Client: The site on small ribosomal subunit protein uS8 combines a loop rich in leucine and glycine with strands bearing aromatic, amide and charged side chains. How does a nanobody cover the greasy parts while satisfying the polar groups among them?

The target sequence is: MSMSDPIADMLTRIRNASSAKHEKVLMPGSKVKENLAKILEKEGFIAGYRMSDAADRPGSVLEVTLKYSPTRQAAINGIQRVSKPGLRVYRRADAIPRVLGGLGVAVLSTSKGLMTDREARKAHMGGEVICYVW

The starting nanobody is: EVQLLESGGGEVQPGGSLRLSCAASGFTISSVIMSWYRQAPGKQREWVSHIFSNGKIYYAESVKGRFTISRDNAKNTLYLQMSSLRAEDTAVYYCARFLASEREQADVWGQGTLVTVKP

Backbone model:
């Protein structure tokens, strides 16, 4: 799961770090993960993210800064990998999912890149359903 | 049999208040996500509020500050206290349940209760 699905690895690291009340979580970086983090920040689920080069190896590191309420409740209630290697999930433009009535978001991979369910509906674009966040 | 039964709808003047109730049977409301939705004539059903099993509460932006969701676990009843009502709040209000494994669609809906805010 984790090495064969880098997105699932990212989501699991975020979930575990959030459950442990950590302020930051590190992972191997990639453009797809950076784009996903950008959506999570824009939608208010994380406080921020940063990409940097690894100090002692080739590649990059993605640092995600987790977000908590004043009472230490995580901004992310849950995060779920939807489409997986071996069982892909696609939705047409007229069947784009809505997560908890709009409280959460679905992230889709479309021909124009990663976007939220709301953005995909506005653009009349379907795609692969990457994950739900709520 | 799992059932949700809403009550408390009616006519009210702008600025007024109503309290909706949703009696649940066949399951424990504190073990799931309970929700309120509404549907105005000719419009799609829209989310109003959620209360999570751990007590976290969320509202749609259009009702934040005016509506309060709560539950009475002893009576297995969900409530929606509505205040400062506006004409655009006129709708049939539904309570709904989301199972822990499902986030796209609620699996149980009530029959709904009509709230009319007269101009």
């Amino acid at each position: 799961m984790s090495m064969s699905d880098p997105i699932a690895d990212m989501l699991t690291r975020i979930r575990n770090a959030s459950s442990a009340k950590h302020e930051k979580v590190l992972m191997p970086g990639s453009k797809v993960k950076e784009n996903l983090a950008k959506i999570l920040e824009k939608e208010g689920f994380i406080a921020g993210y940063r990409m940097s080069d690894a100090a002692d190896r080739p590649g990059s590191v993605l640092e995600v800064t987790l977000k908590y309420s004043p009472t230490r409740q995580a901004a992310i209630n849950g995060i779920q990998r939807v489409s997986k290697p071996g069982l892909r999930v696609y939705r047409r433009a007229d069947a784009i999912p809505r997560v908890l009535g709009g409280l959460g978001v679905a992230v889709l991979s479309t021909s124009k890149g990663l976007m939220t369910d709301r953005e995909a509906r506005k653009a009349h674009m379907g795609g692969e359903v990457i994950c739900y966040v709520w | 049999e799992v059932q949700l039964l809403e009550s408390g709808g009616g006519e009210v003047q702008p600025g007024g208040s109503l309290r909706l109730s949703c009696a649940a049977s066949g399951f424990t409301i504190s073990s799931v996500i309970m929700s309120w939705y509404r549907q105005a004539p000719g419009k799609q059903r829209e989310w109003v509020s959620h209360i999570f099993s751990n007590g976290k509460i969320y509202y749609a932006e259009s009702v934040k500050g005016r509506f309060t969701i709560s539950r009475d676990n002893a009576k297995n009843t969900l409530y929606l206290q509505m205040s400062s009502l506006r004409a655009e709040d006129t709708a049939v209000y539904y309570c709904a349940r989301f199972l822990a494994s499902e986030r796209e669609q609620a699996d149980v809906w009530g029959q709904g209760t009509l709230v009319t805010v007269k101009p």

Consultant: At the start, binder I33, H50, F52, F98 and R103 gather around target L100. Binder framework residues Y37 and W47 meet target G101, binder K56 and Y58 hydrogen-bond to target N77, and binder E104 pairs with target R91. Numbering runs sequentially along each chain, without an antibody scheme. All structures and binding changes here are computed, not measured. Each trial is compared with the parent, the best design up to that point.

Client: Does the binder change F52Q lose or gain affinity?

Consultant: It loses a great deal of predicted affinity. In CDR2, F52 rests against target N77, L100, L103 and W134. With glutamine, the nanobody has no reliable placement. A flexible amide is probably a poor substitute for a ring on this largely nonpolar patch.

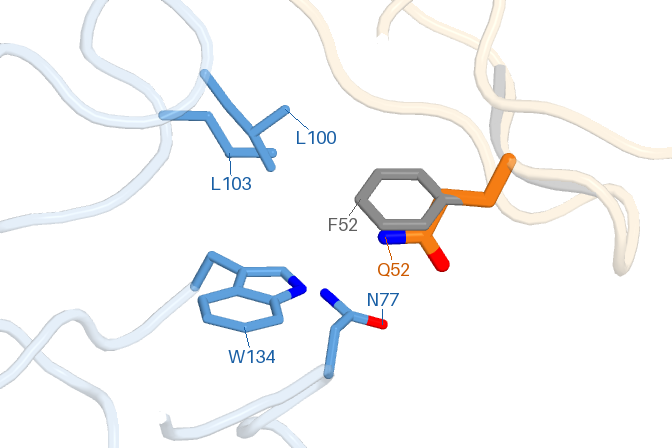
F52Q is laid onto the parent's pose, with the old side chain gray, the new one orange, and target N77, L100, L103 and W134 blue. These views use one predicted model apiece and draw its polar contacts as dashes; the discussion ignores those that don't recur across predictions.

Client: What is the effect of Y58W with R103Y?

Consultant: Negative, and strongly so in the prediction. Y58 in CDR2 hydrogen-bonds to target N77 and touches L103. R103 in CDR3 lies against target L100 and W134, bonding backbone to backbone with L100. The variant's pose is uncertain. Either new ring might fit badly, but their effects cannot be separated.

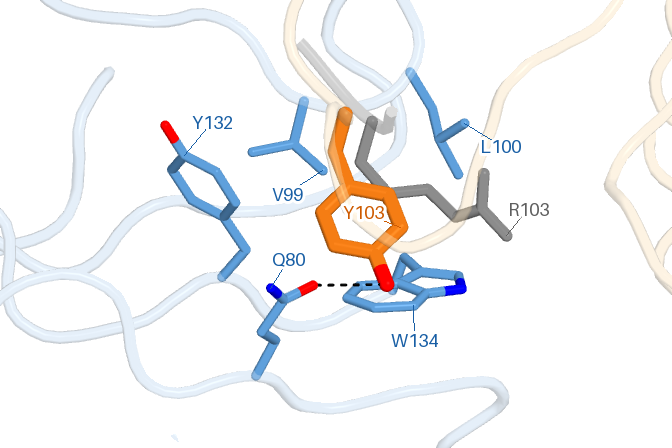
R103Y is shown with target Q80, V99, L100, Y132 and W134.

Client: True or false: the Y58Q variant binds less tightly than the parent.

Consultant: True, it is predicted to bind far less tightly, and no dependable pose emerges. Glutamine can form hydrogen bonds, but it presumably cannot reproduce tyrosine's reach to target N77 or its flat contact with target L103.

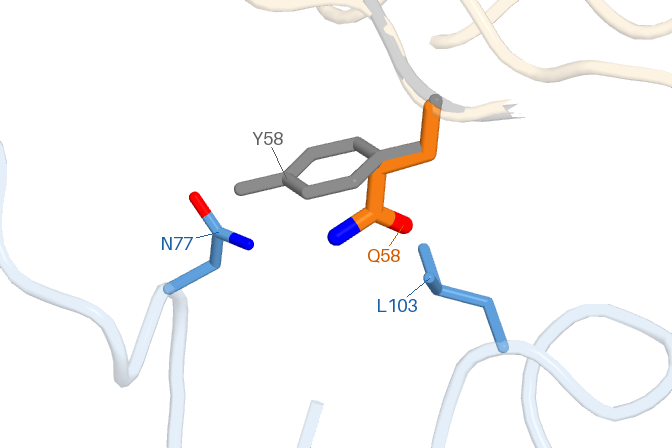
Y58Q is overlaid on the parent's pose beside target N77 and L103.

Client: Is affinity lost or gained with Y58F and E104W together?

Consultant: Much is lost in the prediction, and the binding geometry is unclear. Y58F removes the hydroxyl that can bond to target N77. E104, in CDR3, forms a salt bridge with target R91, touches P97 and hydrogen-bonds to Y132; tryptophan replaces its charge with bulk. Either change could be responsible.

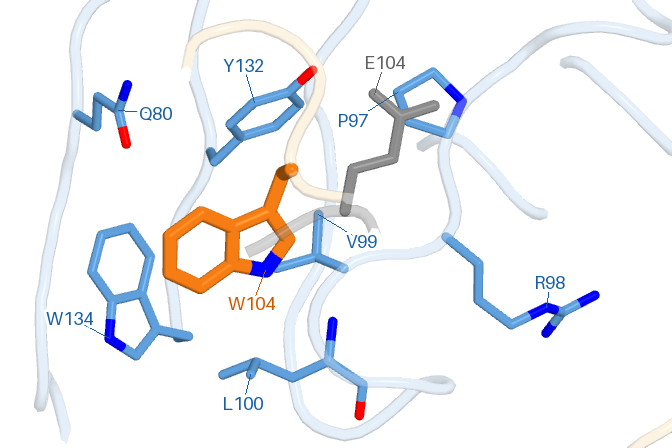
E104W is shown among target Q80, P97, R98, V99, L100, Y132 and W134.

Client: What does Y58F with E104D do to binding?

Consultant: The computed effect is strongly negative, with no settled pose. The hydroxyl facing target N77 is again missing, while the acid facing target R91 is one carbon shorter. Both changes look conservative, and this pair alone cannot say which matters.

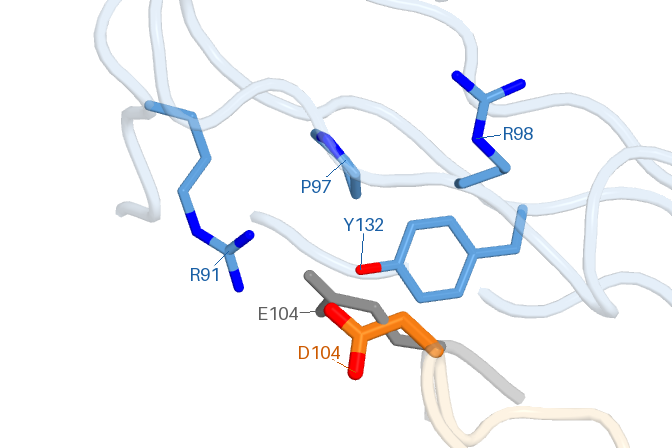
E104D is laid onto the parent's pose near target R91, P97, R98 and Y132.

Client: True or false: F52Y weakens binding.

Consultant: True, predicted binding is far weaker, and the complex cannot be placed with confidence. The ring remains, with only a hydroxyl added. The space among target N77, L100, L103 and W134 may be too tight for that group, or may bury it without a partner.

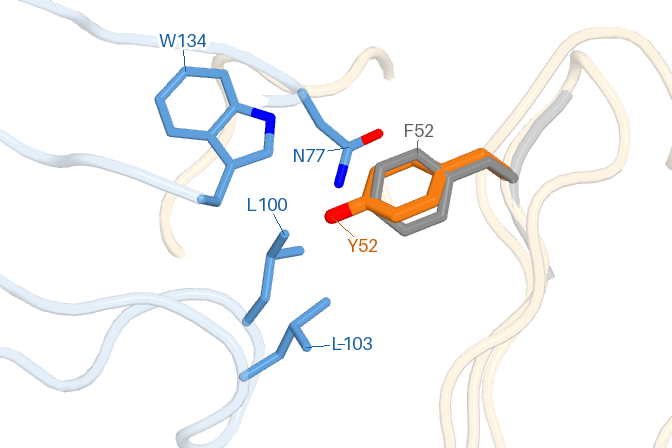
F52Y is overlaid on the parent's pose among target N77, L100, L103 and W134.

Client: Does E104Q gain affinity or lose it?

Consultant: Neither, as predicted affinity stays about the same. Glutamine gives up the salt bridge to target R91, but still touches P97 and hydrogen-bonds to Y132, now also resting against that residue. The charge pair appears dispensable, perhaps because its attraction barely repays the cost of shedding water.

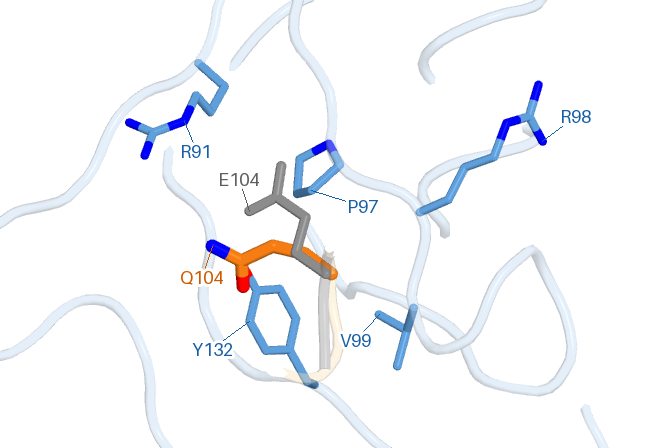
E104Q is shown with target R91, P97, R98, V99 and Y132.

Client: What is the effect of E104D alone?

Consultant: Negative, by a large predicted margin, with no trustworthy pose. Aspartate might hold its charge awkwardly short of target R91 and Y132, although the contacts do not establish that. Since this change is damaging by itself, its earlier pairing tells us little about Y58F.

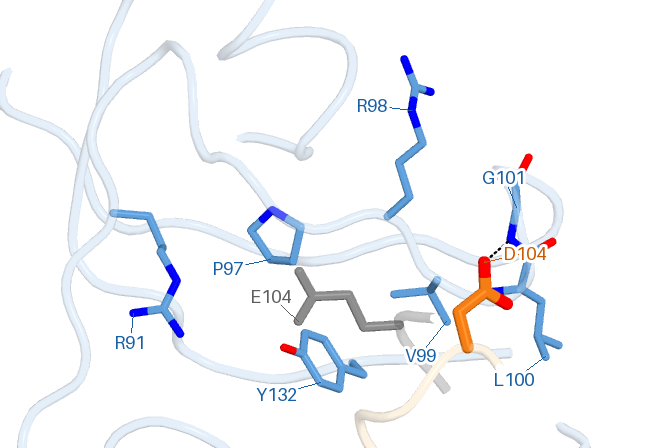
E104D is shown with target R91, the loop from P97 to G101, and Y132.

Client: True or false: the E104S variant binds less tightly than the parent.

Consultant: False; modelled binding is roughly equal. Serine simply touches target Y132, giving up the hydrogen bond to it, the R91 salt bridge and the P97 contact. Shortness alone therefore cannot explain aspartate's result. A misplaced charge may cost more here than an absent one.

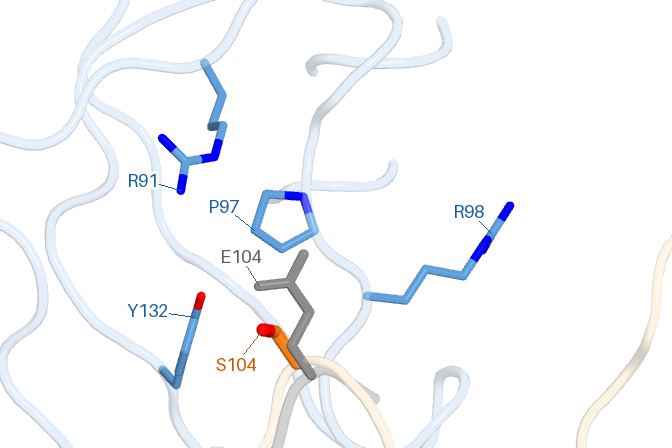
E104S is shown beside target R91, P97, R98 and Y132.

Client: Does affinity rise or fall with Y58N?

Consultant: It falls steeply in the prediction, leaving the pose unresolved. Asparagine is even shorter than glutamine, and neither amide stands in for tyrosine. This suggests that the position needs a ring against target L103, enough length to bond with target N77, or both.

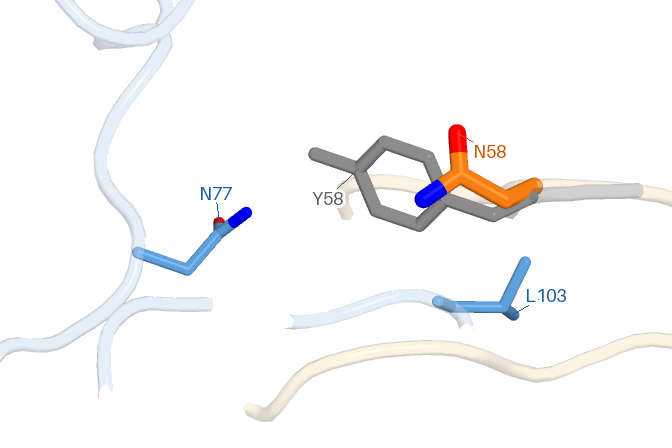
Y58N is shown with target N77 and L103.

Client: What is the effect of H50L on binding?

Consultant: Strongly negative, as computed. H50 in CDR2 touches target L100 and L103 and hydrogen-bonds to the L100 backbone. Leucine still touches both, but the hydrogen bond disappears, and binder I33 loses contact with target L100. Covering a backbone polar group without giving it a partner is a plausible cost, even between leucines.

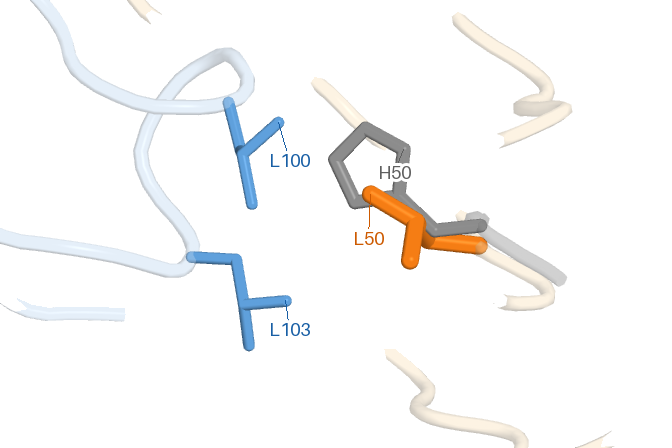
H50L is shown with target L100 and L103.

Client: True or false: I33K loosens binding.

Consultant: True, binding is expected to be much looser, and no clear pose results. I33 in CDR1 lies against target L100. Lysine exchanges a branched hydrocarbon for a flexible, charged chain, which probably suits that leucine poorly.

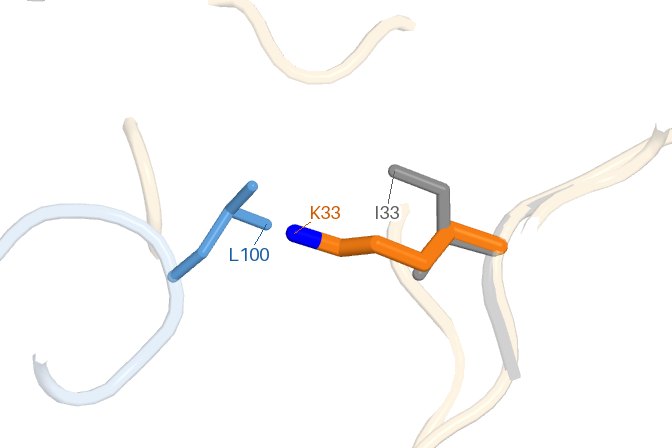
I33K is laid onto the parent's pose beside target L100.

Client: Does F98Y lose or gain affinity?

Consultant: It gains predicted affinity, so the F98Y variant becomes the parent. This CDR3 ring rests against target L100 both before and after, so the contacts do not explain the gain. Tyrosine preserves the aromatic surface and adds a hydroxyl that might suit the nearby loop backbone.

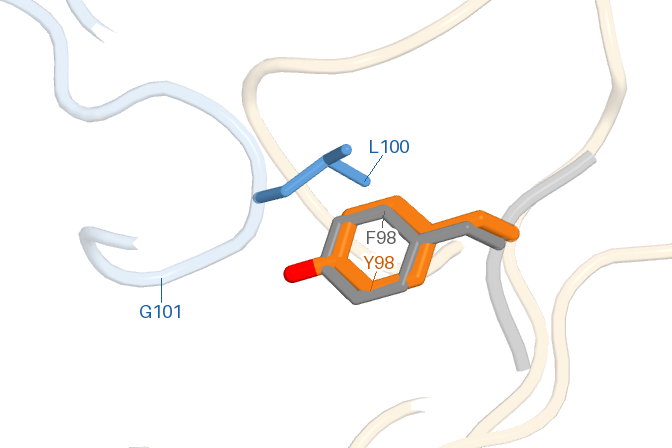
F98Y is shown with target L100 and G101.

Client: How does I33W with E104Y affect binding?

Consultant: Negatively. The prediction is far below the new parent, with an uncertain pose. Large rings replace both the isoleucine against target L100 and the glutamate beside target R91, P97 and Y132. Crowding is plausible at either place, but neither change is isolated.

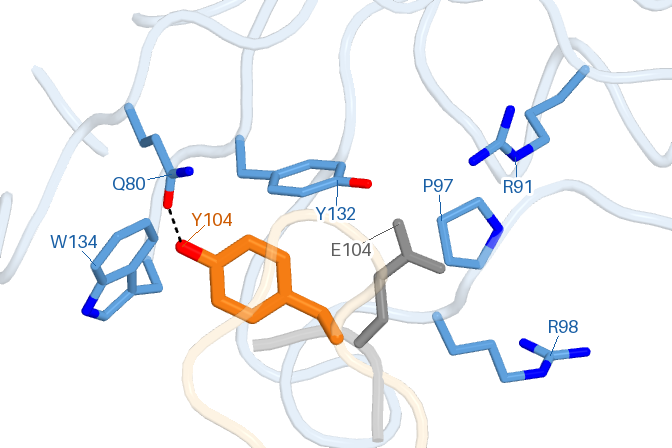
E104Y is shown among target Q80, R91, P97, R98, Y132 and W134.

Client: True or false: with Y98 in place, F52Q binds less tightly than the parent.

Consultant: True, far less tightly in the prediction, again without a reliable placement. In this parent, F52 touches target N77, L103 and W134, though not L100. Its ring seems to remain important with either aromatic residue at binder position 98.

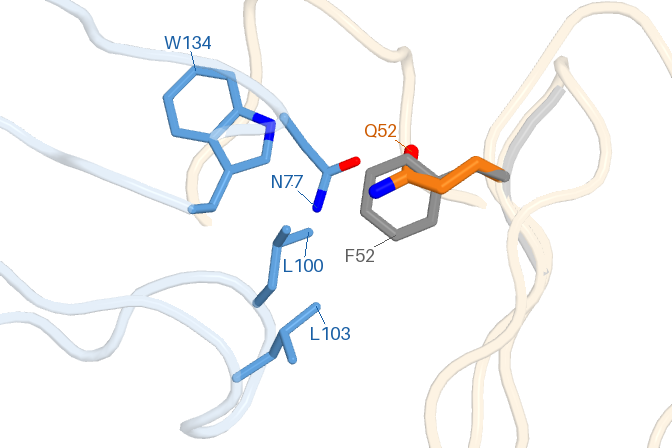
F52Q is overlaid on the parent's pose near target N77, L100, L103 and W134.

Client: Is affinity gained or lost with Y98D?

Consultant: Predicted affinity drops sharply, and the pose is no longer well defined. Aspartate removes the ring lying against target L100. It also brings a negative charge toward a nonpolar side chain, where leaving water is likely to be costly.

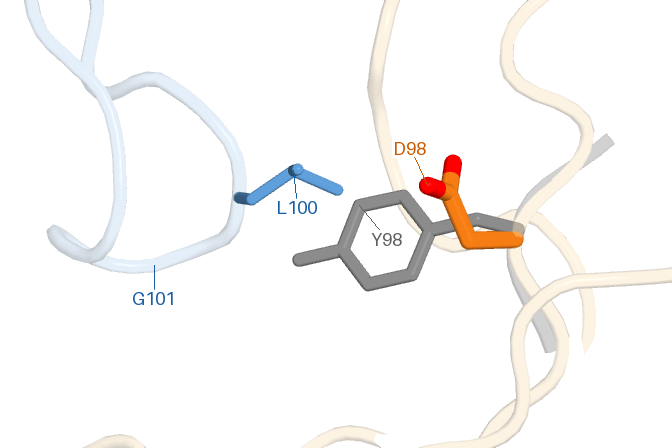
Y98D is shown beside target L100 and G101.

Client: What is the effect of R103P with Q105E?

Consultant: Positive in the prediction, and both CDR3 changes are carried forward. P103 keeps the backbone hydrogen bond with target L100 and the contacts with L100 and W134, and adds target V99. Elsewhere, binder F52 regains target L100, and binder S101 gains a backbone hydrogen bond to target Q80. Position 105 makes no lasting target contact before or after. Proline may stiffen the loop in a useful shape, but an indirect contribution from E105 cannot be excluded.

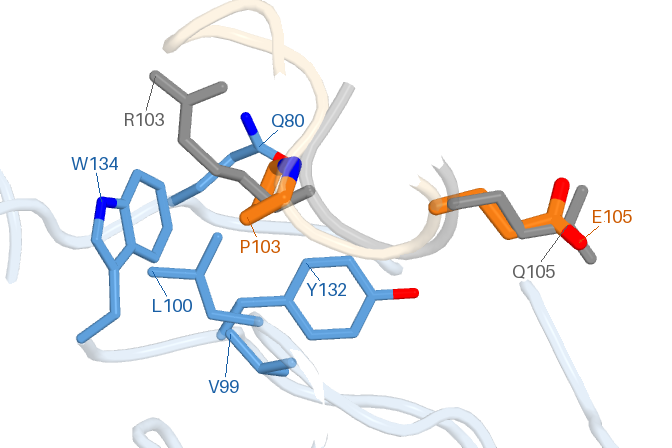
R103P and Q105E are shown with target Q80, V99, L100, Y132 and W134.

Client: Which design ranks highest overall?

Consultant: The one carrying F98Y, R103P and Q105E. Its predicted binding is far better than the start's, and its interface is modelled with confidence. In that complex, binder Y98 also hydrogen-bonds to the backbone of target G101, a possible reason for the hydroxyl's benefit.

Its sequence is: EVQLLESGGGEVQPGGSLRLSCAASGFTISSVIMSWYRQAPGKQREWVSHIFSNGKIYYAESVKGRFTISRDNAKNTLYLQMSSLRAEDTAVYYCARYLASEPEEADVWGQGTLVTVKP

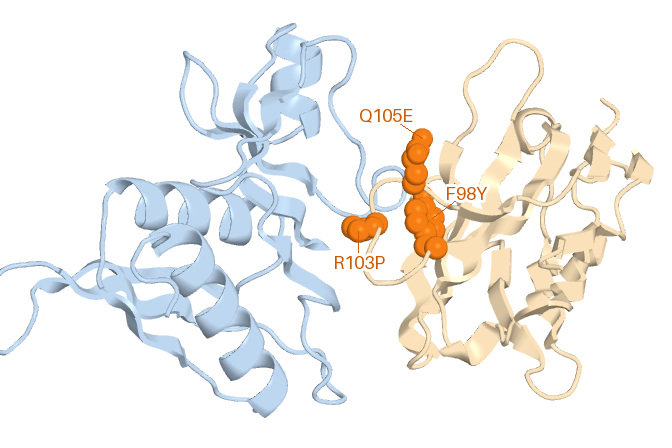
The whole final complex shows the target in pale blue and the binder in pale orange, with side chains that differ from the start as orange spheres.

Client: What does this target want from a binder?

Consultant: The predictions favor a close nonpolar fit around target L100 and L103, together with hydrogen bonds to that loop's backbone. On the binder, that means isoleucine at 33, histidine at 50, phenylalanine at 52 and tyrosine at 98, with another tyrosine at 58 reaching target N77. Proline at 103 and glutamate at 105 are favored as a pair. Binder Y37, W47 and K56 also contribute contacts, but no trial tests them. Position 104 accepts glutamate, glutamine or serine, so its salt bridge appears optional.

The predictions argue against lysine at 33, leucine at 50, amides at 52 or 58, an added hydroxyl at 52, and aspartate at 98 or 104. New bulky rings at 33, 58, 103 and 104 fare badly too, though only paired changes test them. Similar side chains need judging position by position: the same added hydroxyl is predicted to help at 98 and to hurt badly at 52.